Engineer: The target is the excreted virulence factor EspC from Actinoplanes, possibly a single domain of it: MDDMTSIDALEVRAMGQAVDGVGERLVAVAGEIRTWEYEGRGAVEGAVMCDVMLAVTARAWEVTVDGLGQLVREFGHDLRTAAGDFVAVDQDIAERVRGVGKPWE

The starting design is an 87-residue minibinder: MSLIEKILEGADDSPDFREKAARILLIEDEYDEVMEQIEGFKEGIRNGNGSPDLLEDVEEAEREIKKEYQEFIDILKRRKKKLEEAA

Modelled complex:
């Protein structure tokens, strides 16, 4: 009886979904950083160098956080894929142990 | 020496199985890469390149990722034990 195998696969899939959600939140944080530049632009009349420094700082953090978020999303995706692979590997081993061939076709 | 490699040790040598096993093994490498990038990010903030609020967001993400990865490892350990019992 492999009820544990089905439950384990569902748990691994849920873990991948949770990690994907973390990645989505990090991407959203990057979007918030992007608004620093947009909302701060021209806030001080004639302060062009302040605007430039704000844009450079925000852009660097935006790129870094977005990249991390994308990496985390890839990790979550591969974790979900592993859940299916894990089940397939376990089923193949079980079939060999029981000596049951597919009676088919 | 990887824990995941030990769990998959002695498995079927078919091309399809090897492909599936390889994808599972990538999970450990990807986790290490994620953790490495998180550490680099925190170091950048420590050097005065970011805000404390951003650090807190990343640290929360780090904690959640570590939690999920540990649960994944715990599941692999349970499966190894069950496979050893079935053998």
């Amino acid at each position: 009886m492999d009820d544990m195998t089905s439950i384990d696969a569902l748990e691994v899939r849920a873990m991948g979904q949770a990690v994907d959600g973390v990645g989505e939140r990090l991407v959203a944080v990057a979007g918030e950083i992007r608004t620093w530049e947009y909302e701060g632009r021209g806030a001080v009349e004639g302060a062009v160098m302040c605007d430039v420094m704000l844009a450079v700082t925000a852009r660097a953090w935006e790129v870094t956080v977005d990249g991390l978020g994308q990496l985390v999303r890839e990790f979550g995706h591969d974790l979900r894929t592993a859940a299916g692979d894990f089940v397939a590997v376990d089923q193949d081993i079980a079939e060999r142990v029981r000596g049951v061939g597919k009676p088919w076709e | 020496m990887s824990l995941i490699e030990k769990i998959l040790e002695g498995a079927d040598d078919s091309p399809d199985f090897r492909e599936k096993a390889a994808r599972i093994l990538l999970i450990e490498d990807e986790y290490d890469e994620v953790m490495e990038q998180i550490e680099g990010f925190k170091e950048g903030i420590r050097n005065g390149n970011g805000s404390p609020d951003l650090l807190e967001d990343v640290e929360e993400a780090e904690r959640e990722i570590k939690k999920e990865y540990q649960e994944f490892i715990d599941i692999l350990k349970r499966r190894k034990k069950k496979l050893e019992e079935a053998a």

What does the site look like?

Analyst: All the structures and binding outcomes here are computer predictions, with nothing measured. The target offers a long, helical, hydrophobic surface, running from Trp61 past Leu71 and Phe75 to Phe86 and Val89, with acidic residues such as Asp78 and Asp85 alongside. The binder's second helix follows that stretch, while its third helix covers target residues including Val12, Met15, Val22 and Leu26.

Engineer: Is this binder improved by E30Y?

Analyst: It appears not; predicted binding worsens. Binder Glu30, in the second helix, rests against target Phe75 and Asp78. Removing an acid from beside Asp78 looks attractive, but the tyrosine variant cannot be placed reliably on the target, so contacts cannot explain the loss. The starting design remains the current lead.

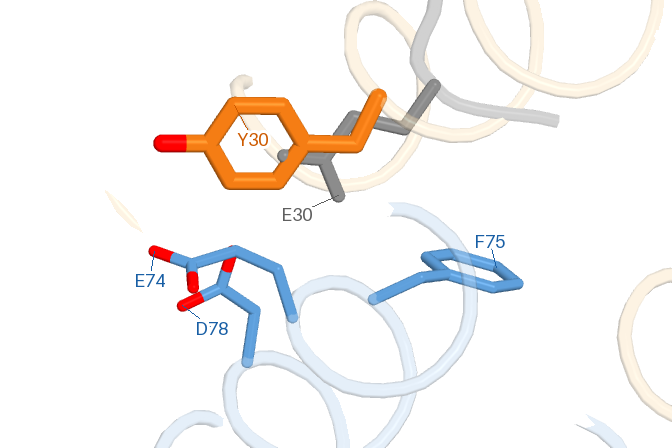
E30Y beside target Glu74, Phe75 and Asp78, with the old side chain gray, the new one orange and target residues blue. Each close-up shows one of several predicted models, with close polar atoms joined by dashes; the text goes by what most predictions agree on, which may be fewer bonds.

Engineer: True or false: D16A+E19K strengthens predicted binding.

Analyst: True, modelled binding improves. Neither position, early in the binder's second helix, has a stable target contact beforehand. Afterwards Ala16 just grazes target Val89, and Lys19 still has no steady partner. Shedding negative charge may suit this acidic target, but neither substitution can be credited alone. Both are carried forward.

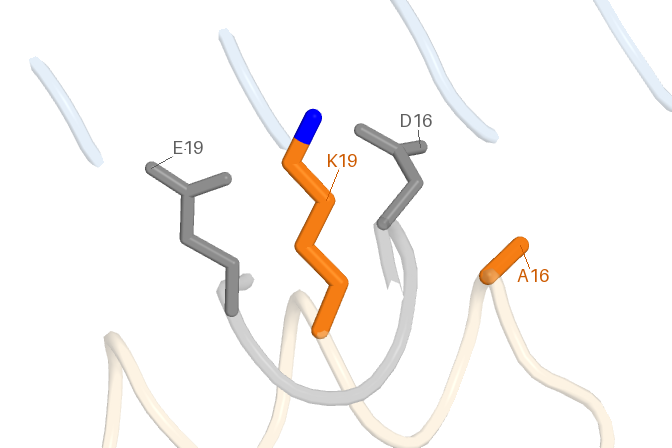
D16A+E19K, with the old binder laid onto the new pose and no target residue near enough to draw.

Engineer: Summarise what G44Y does to binding.

Analyst: Reduced binding is predicted. Binder Gly44, late in the second helix, only brushes target Trp61. Tyrosine lies against that ring, but binder Leu54 loses target Val65, suggesting that the added bulk disturbs the fit nearby. Glycine stays.

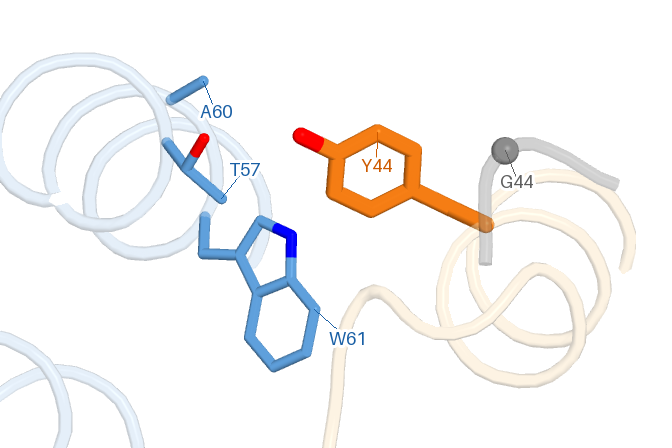
G44Y with target Thr57, Ala60 and Trp61.

Engineer: How does E68Q stack up against the current lead?

Analyst: Roughly level in predicted binding. In the current lead, third-helix Glu68 sits against target Ala18 and Val19. The similarly sized, neutral glutamine keeps both and adds target Met15, while binder Glu64 loses its salt bridge to target Arg25. Those changes may offset each other, and the substitution is not kept.

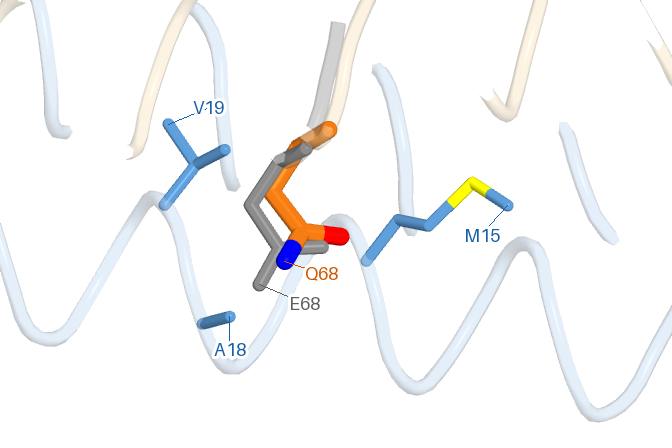
E68Q with target Met15, Ala18 and Val19.

Engineer: Is K82R harmful or helpful?

Analyst: Neither, according to the prediction. Binder Lys82, near the end of the third helix, has no consistent partner. Arginine reaches target Met4 and forms a salt bridge with target Asp8, and binder Arg23 picks up target Ala82. Contacts at an edge may be worth little when water competes for the charges. The current lead stands.

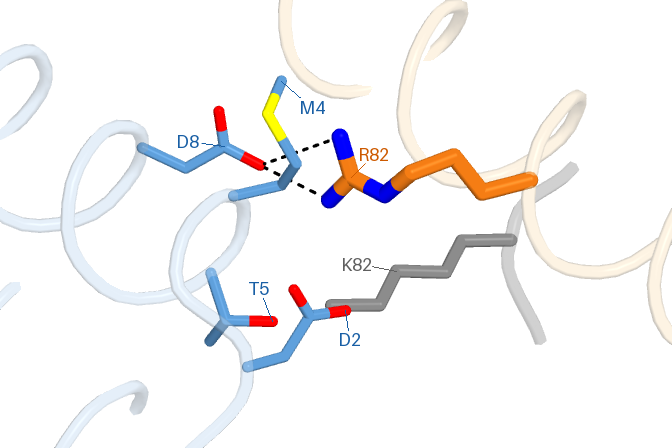
K82R with target Asp2, Met4, Thr5 and Asp8.

Engineer: Does V34I make the binder less effective?

Analyst: No, it is predicted to bind more effectively. Binder Val34, midway along the second helix, touches target Leu71. Isoleucine keeps that contact and extends to target Val72 and Phe75. Elsewhere, binder Phe17 gains target Ile93 and binder Tyr69 gains target Phe75, though binder Leu54 loses target Val65. The extra carbon probably fills spare room in the hydrophobic centre of the site. Ile34 joins the current lead.

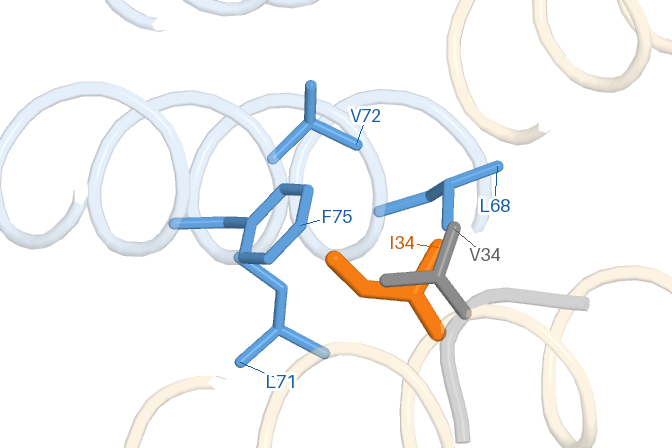
V34I with target Leu68, Leu71, Val72 and Phe75.

Engineer: With Ile34 in place, is the binder improved by E68Q?

Analyst: It appears not; predicted binding stays about the same. Here glutamate and glutamine both lie against target Met15, Ala18 and Val19, and the bridge from binder Glu64 to target Arg25 again disappears. The packing at this position seems indifferent to the charge. Glu68 is retained.

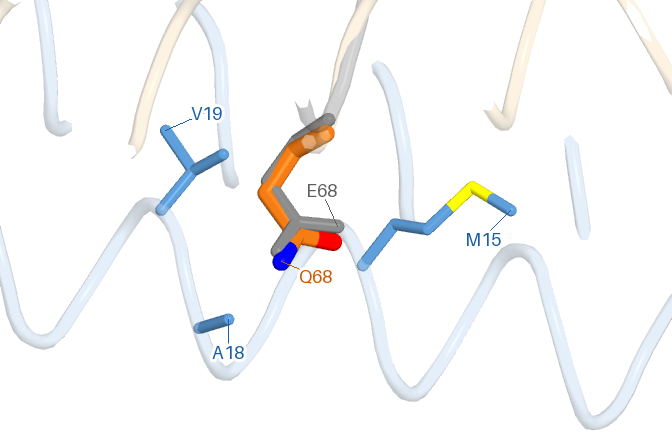
E68Q beside target Met15, Ala18 and Val19.

Engineer: True or false: Q37R+S51P tightens modelled binding.

Analyst: False; it is essentially unchanged in the prediction. Binder position 37, in the second helix, touches target Leu71 as either glutamine or arginine, and the new charge finds no salt bridge. In the loop after that helix, Ser51 meets target Trp36, whereas proline meets target Trp61, which looks like an even trade. Neither substitution is adopted.

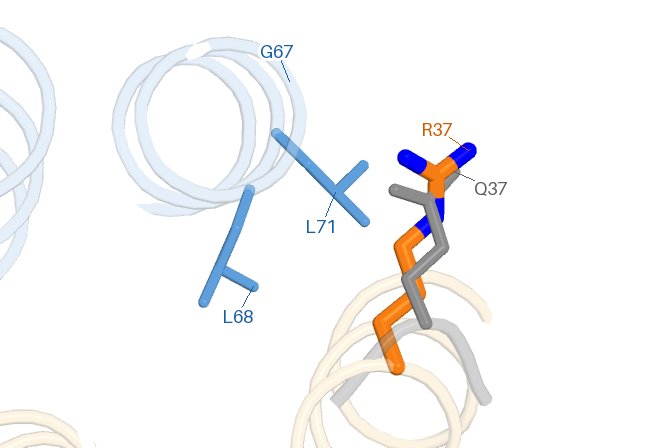
Q37R with target Gly67, Leu68 and Leu71.

Engineer: Sum up the binding consequence of G50L+A61V.

Analyst: Greatly reduced binding, as modelled. In the binder's loop, Leu50 makes fuller contact with target Trp61 than glycine does. In the third helix, Ala61 touches target Leu26, and valine adds target Val22. Binder Phe41 gains target Leu68, but binder Asp57 and Phe17 lose target Val29 and Ile93, respectively. A branched side chain at 61 may wedge closely fitted helices apart, though the pair leaves the cause open. Both are dropped.

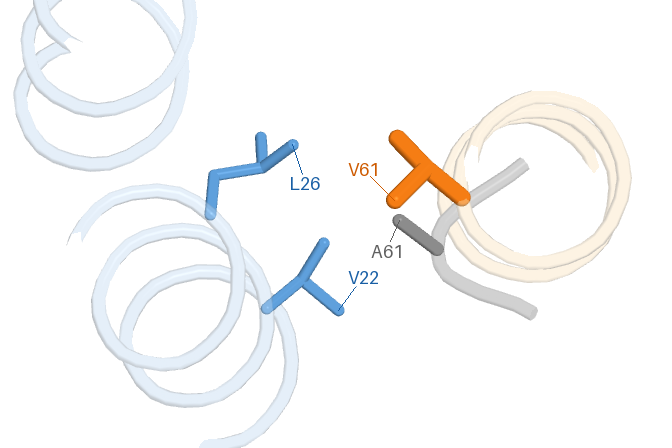
A61V with target Val22 and Leu26.

Engineer: How does I34V+E71R compare with the current lead?

Analyst: Behind it on predicted binding. Returning to valine gives up target Val72 and Phe75, along with the contacts that binder Phe17 and Tyr69 gain with isoleucine. In the third helix, Arg71 keeps Glu71's contact with target Met15 and adds a salt bridge to target Glu11. Since V34I helps on its own, its reversal is the likely cause, and the new bridge does not make up the difference. The current lead is unchanged.

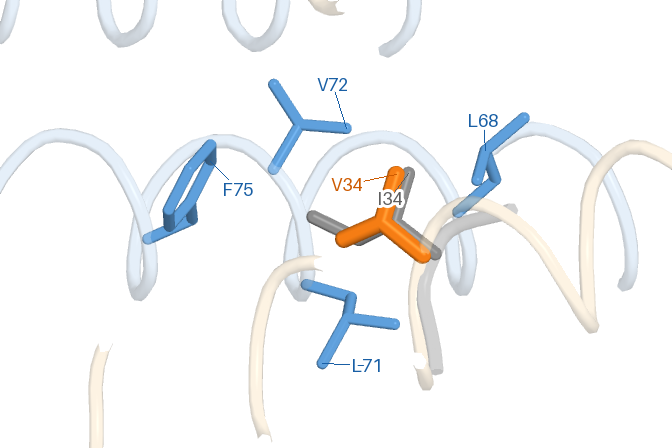
I34V with target Leu68, Leu71, Val72 and Phe75.

Engineer: Does E33I+E60D help or harm?

Analyst: Neither, apparently; computed binding is about level. Binder Glu33, in the second helix, leans on target Leu71, which isoleucine only skims despite being more hydrophobic. In the third helix, Glu60 has no lasting contact, and aspartate scarcely reaches target Arg25. Neither builds a substantial new contact, and neither is kept.

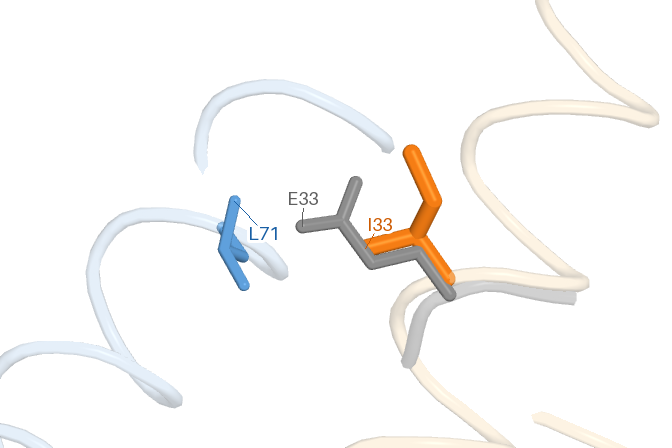
E33I with target Leu71.

Engineer: Does L26E leave the binder less effective?

Analyst: Yes, weaker binding is expected. Binder Leu26, in the second helix, lightly touches target Asp78, while glutamate holds no steady contact. Binder Ile24 and Phe72 gain target Phe86, and binder Asn49 gains target Trp61, but binder Arg23, Leu54 and Arg79 lose their packing against target Asp85, Trp36 and Phe86, respectively. Another negative charge facing this acidic stretch is plausibly repelled. Leucine stays.

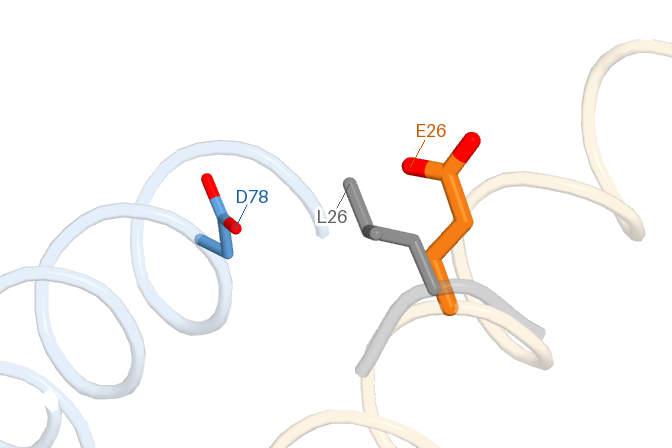
L26E with target Asp78.

Engineer: Is the binder improved by F17H+R23F?

Analyst: It appears not; modelled binding weakens. Both positions lie in the binder's second helix. Phe17 covers target Val89 and Ile93, and the more polar histidine holds neither. Arg23 touches target Thr81 and pairs with target Asp85, whereas phenylalanine lies against target Asp78 and Ala82 with no charge to offer. The salt bridge from binder Asp12 to target Arg96 also goes. Either substitution could be responsible, and both are discarded.

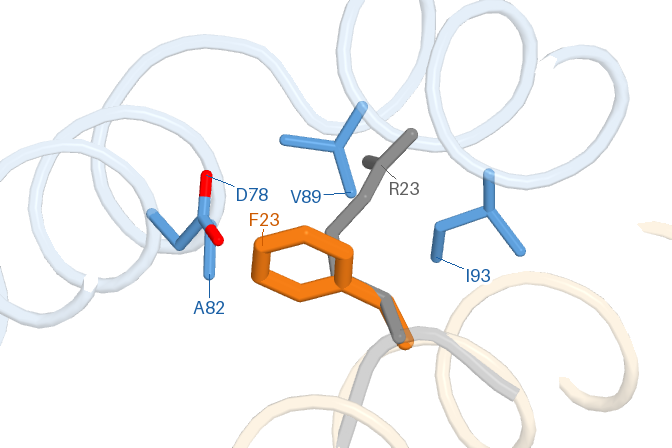
R23F with target Asp78, Ala82, Val89 and Ile93, the old binder laid onto the new pose.

Engineer: True or false: K82A+A86T strengthens computed binding.

Analyst: False; the prediction hardly moves. In the current lead, Lys82 touches target Met4, and alanine gives that up. Binder position 86, at the tip of the third helix, has no regular partner as alanine or threonine. Binder Phe17 also loses target Val89 and Ile93, so these peripheral contacts seem dispensable here. The variant is set aside.

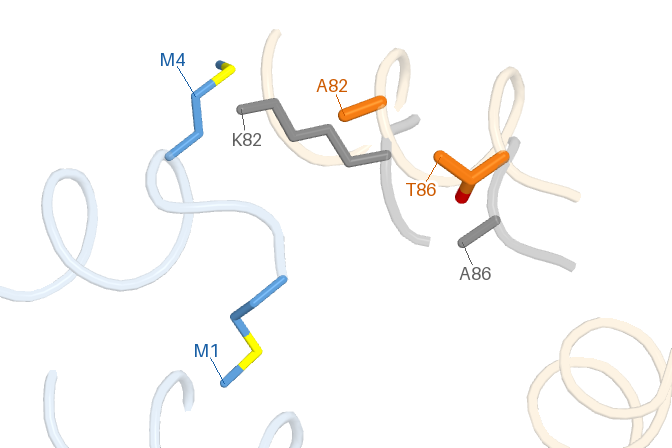
K82A+A86T with target Met1 and Met4.

Engineer: Summarise the effect of A61L+E71R on binding.

Analyst: Sharply reduced binding is predicted. Where binder Ala61 touches only target Leu26, leucine also presses on target Val22 and Arg25. Binder Arg71 keeps target Met15, this time without a salt bridge. Binder Asn49 gains target Trp61, but binder Asp57, Tyr69 and Phe72 lose target Val29, Phe75 and Val12, respectively, as though the third helix were being levered away. Both variants that enlarge Ala61 fare very badly, which suggests crowding, although neither changes it alone. The current lead stands.

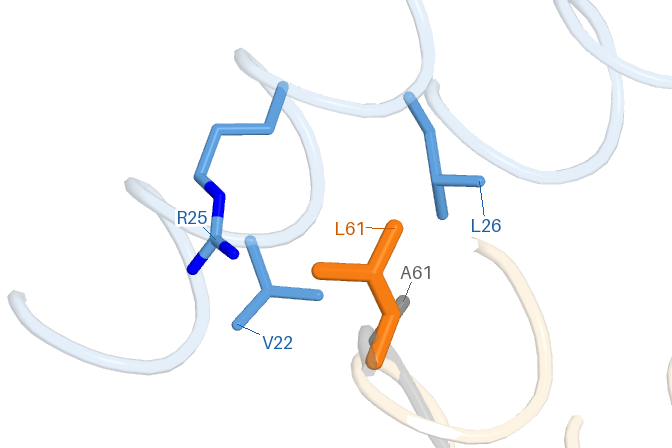
A61L with target Val22, Arg25 and Leu26.

Engineer: Where does E30R+G50F stand against the current lead?

Analyst: Behind it, in the prediction. Binder Glu30 sits near the like charges of target Glu74 and Asp78, and arginine forms salt bridges with both while still touching target Phe75. In the binder's loop, Phe50 settles against target Trp61, which glycine hardly reaches. Both changes look favorable, so the contacts do not explain the result. The pair is not adopted.

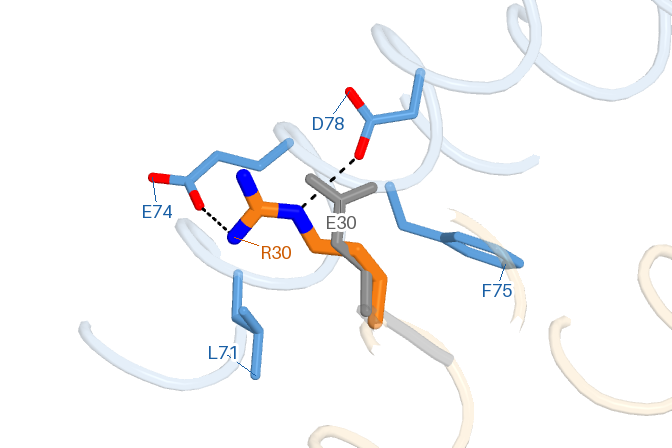
E30R with target Leu71, Glu74, Phe75 and Asp78.

Engineer: Is K20S+G50F harmful or helpful?

Analyst: Helpful, apparently; predicted binding improves. Binder Lys20, in the second helix, lies across target Asp85, Ala88 and Val89, while the smaller serine just brushes target Asp85, Phe86 and Val89. Binder Phe50 replaces glycine's glancing contact with packing against both Trp36 and Trp61 of the target, an aromatic patch that should suit its ring.

Elsewhere, binder Ser14 gains a hydrogen bond to target Asp92, binder Ala16 settles onto target Val89, and binder Arg23 adds a salt bridge to target Asp78 while ceasing to pack against Asp85. Binder Phe17 loses target Val89 and Ile93. The benefit could come from either end of the interface, particularly as G50F also appears in a losing pair. Both substitutions are carried forward.

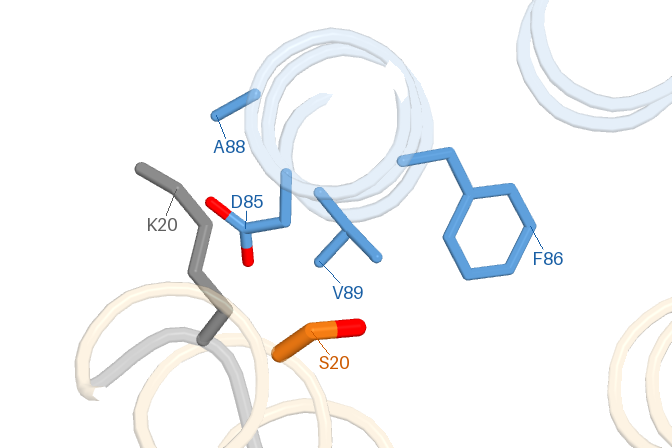
K20S with target Asp85, Phe86, Ala88 and Val89.

Engineer: Which design is best overall?

Analyst: The one carrying D16A+E19K+K20S+V34I+G50F, which is predicted to bind far better than the start: MSLIEKILEGADDSPAFRKSAARILLIEDEYDEIMEQIEGFKEGIRNGNFSPDLLEDVEEAEREIKKEYQEFIDILKRRKKKLEEAA

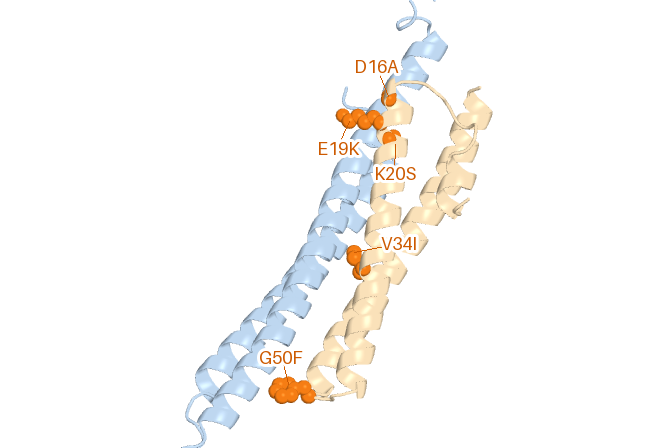
The final complex, with the target pale blue, the binder pale orange and side chains that differ from the start as orange spheres.

Engineer: What does this target want from a binder?

Analyst: The predictions favor a closely fitted hydrophobic face. The clearest case is isoleucine at binder position 34, against target Leu71, Val72 and Phe75. Binder Ile27, Tyr31, Ile38, Phe41, Ile45, Leu54, Ile65, Phe72 and Ile75 supply much of the remaining packing, though no variant tests them. Binder Arg23, Arg78 and Arg79 pair with the target's acids along the way.

They also favor less negative charge early in the binder's second helix, as with Ala16 and Lys19, and a small Ser20 combined with an aromatic Phe50 against the target's tryptophans. Each of those is supported only as a pair.

They argue for keeping binder Gly44 and probably Ala61 small, and for retaining Glu30 despite its acidic neighbours. They disfavor an acid at binder position 26 and the joint replacement of Phe17 and Arg23. Above all, they warn against adding bulk or salt bridges merely to make more contacts, since a side chain seems to help here only when the surrounding helices can accommodate it.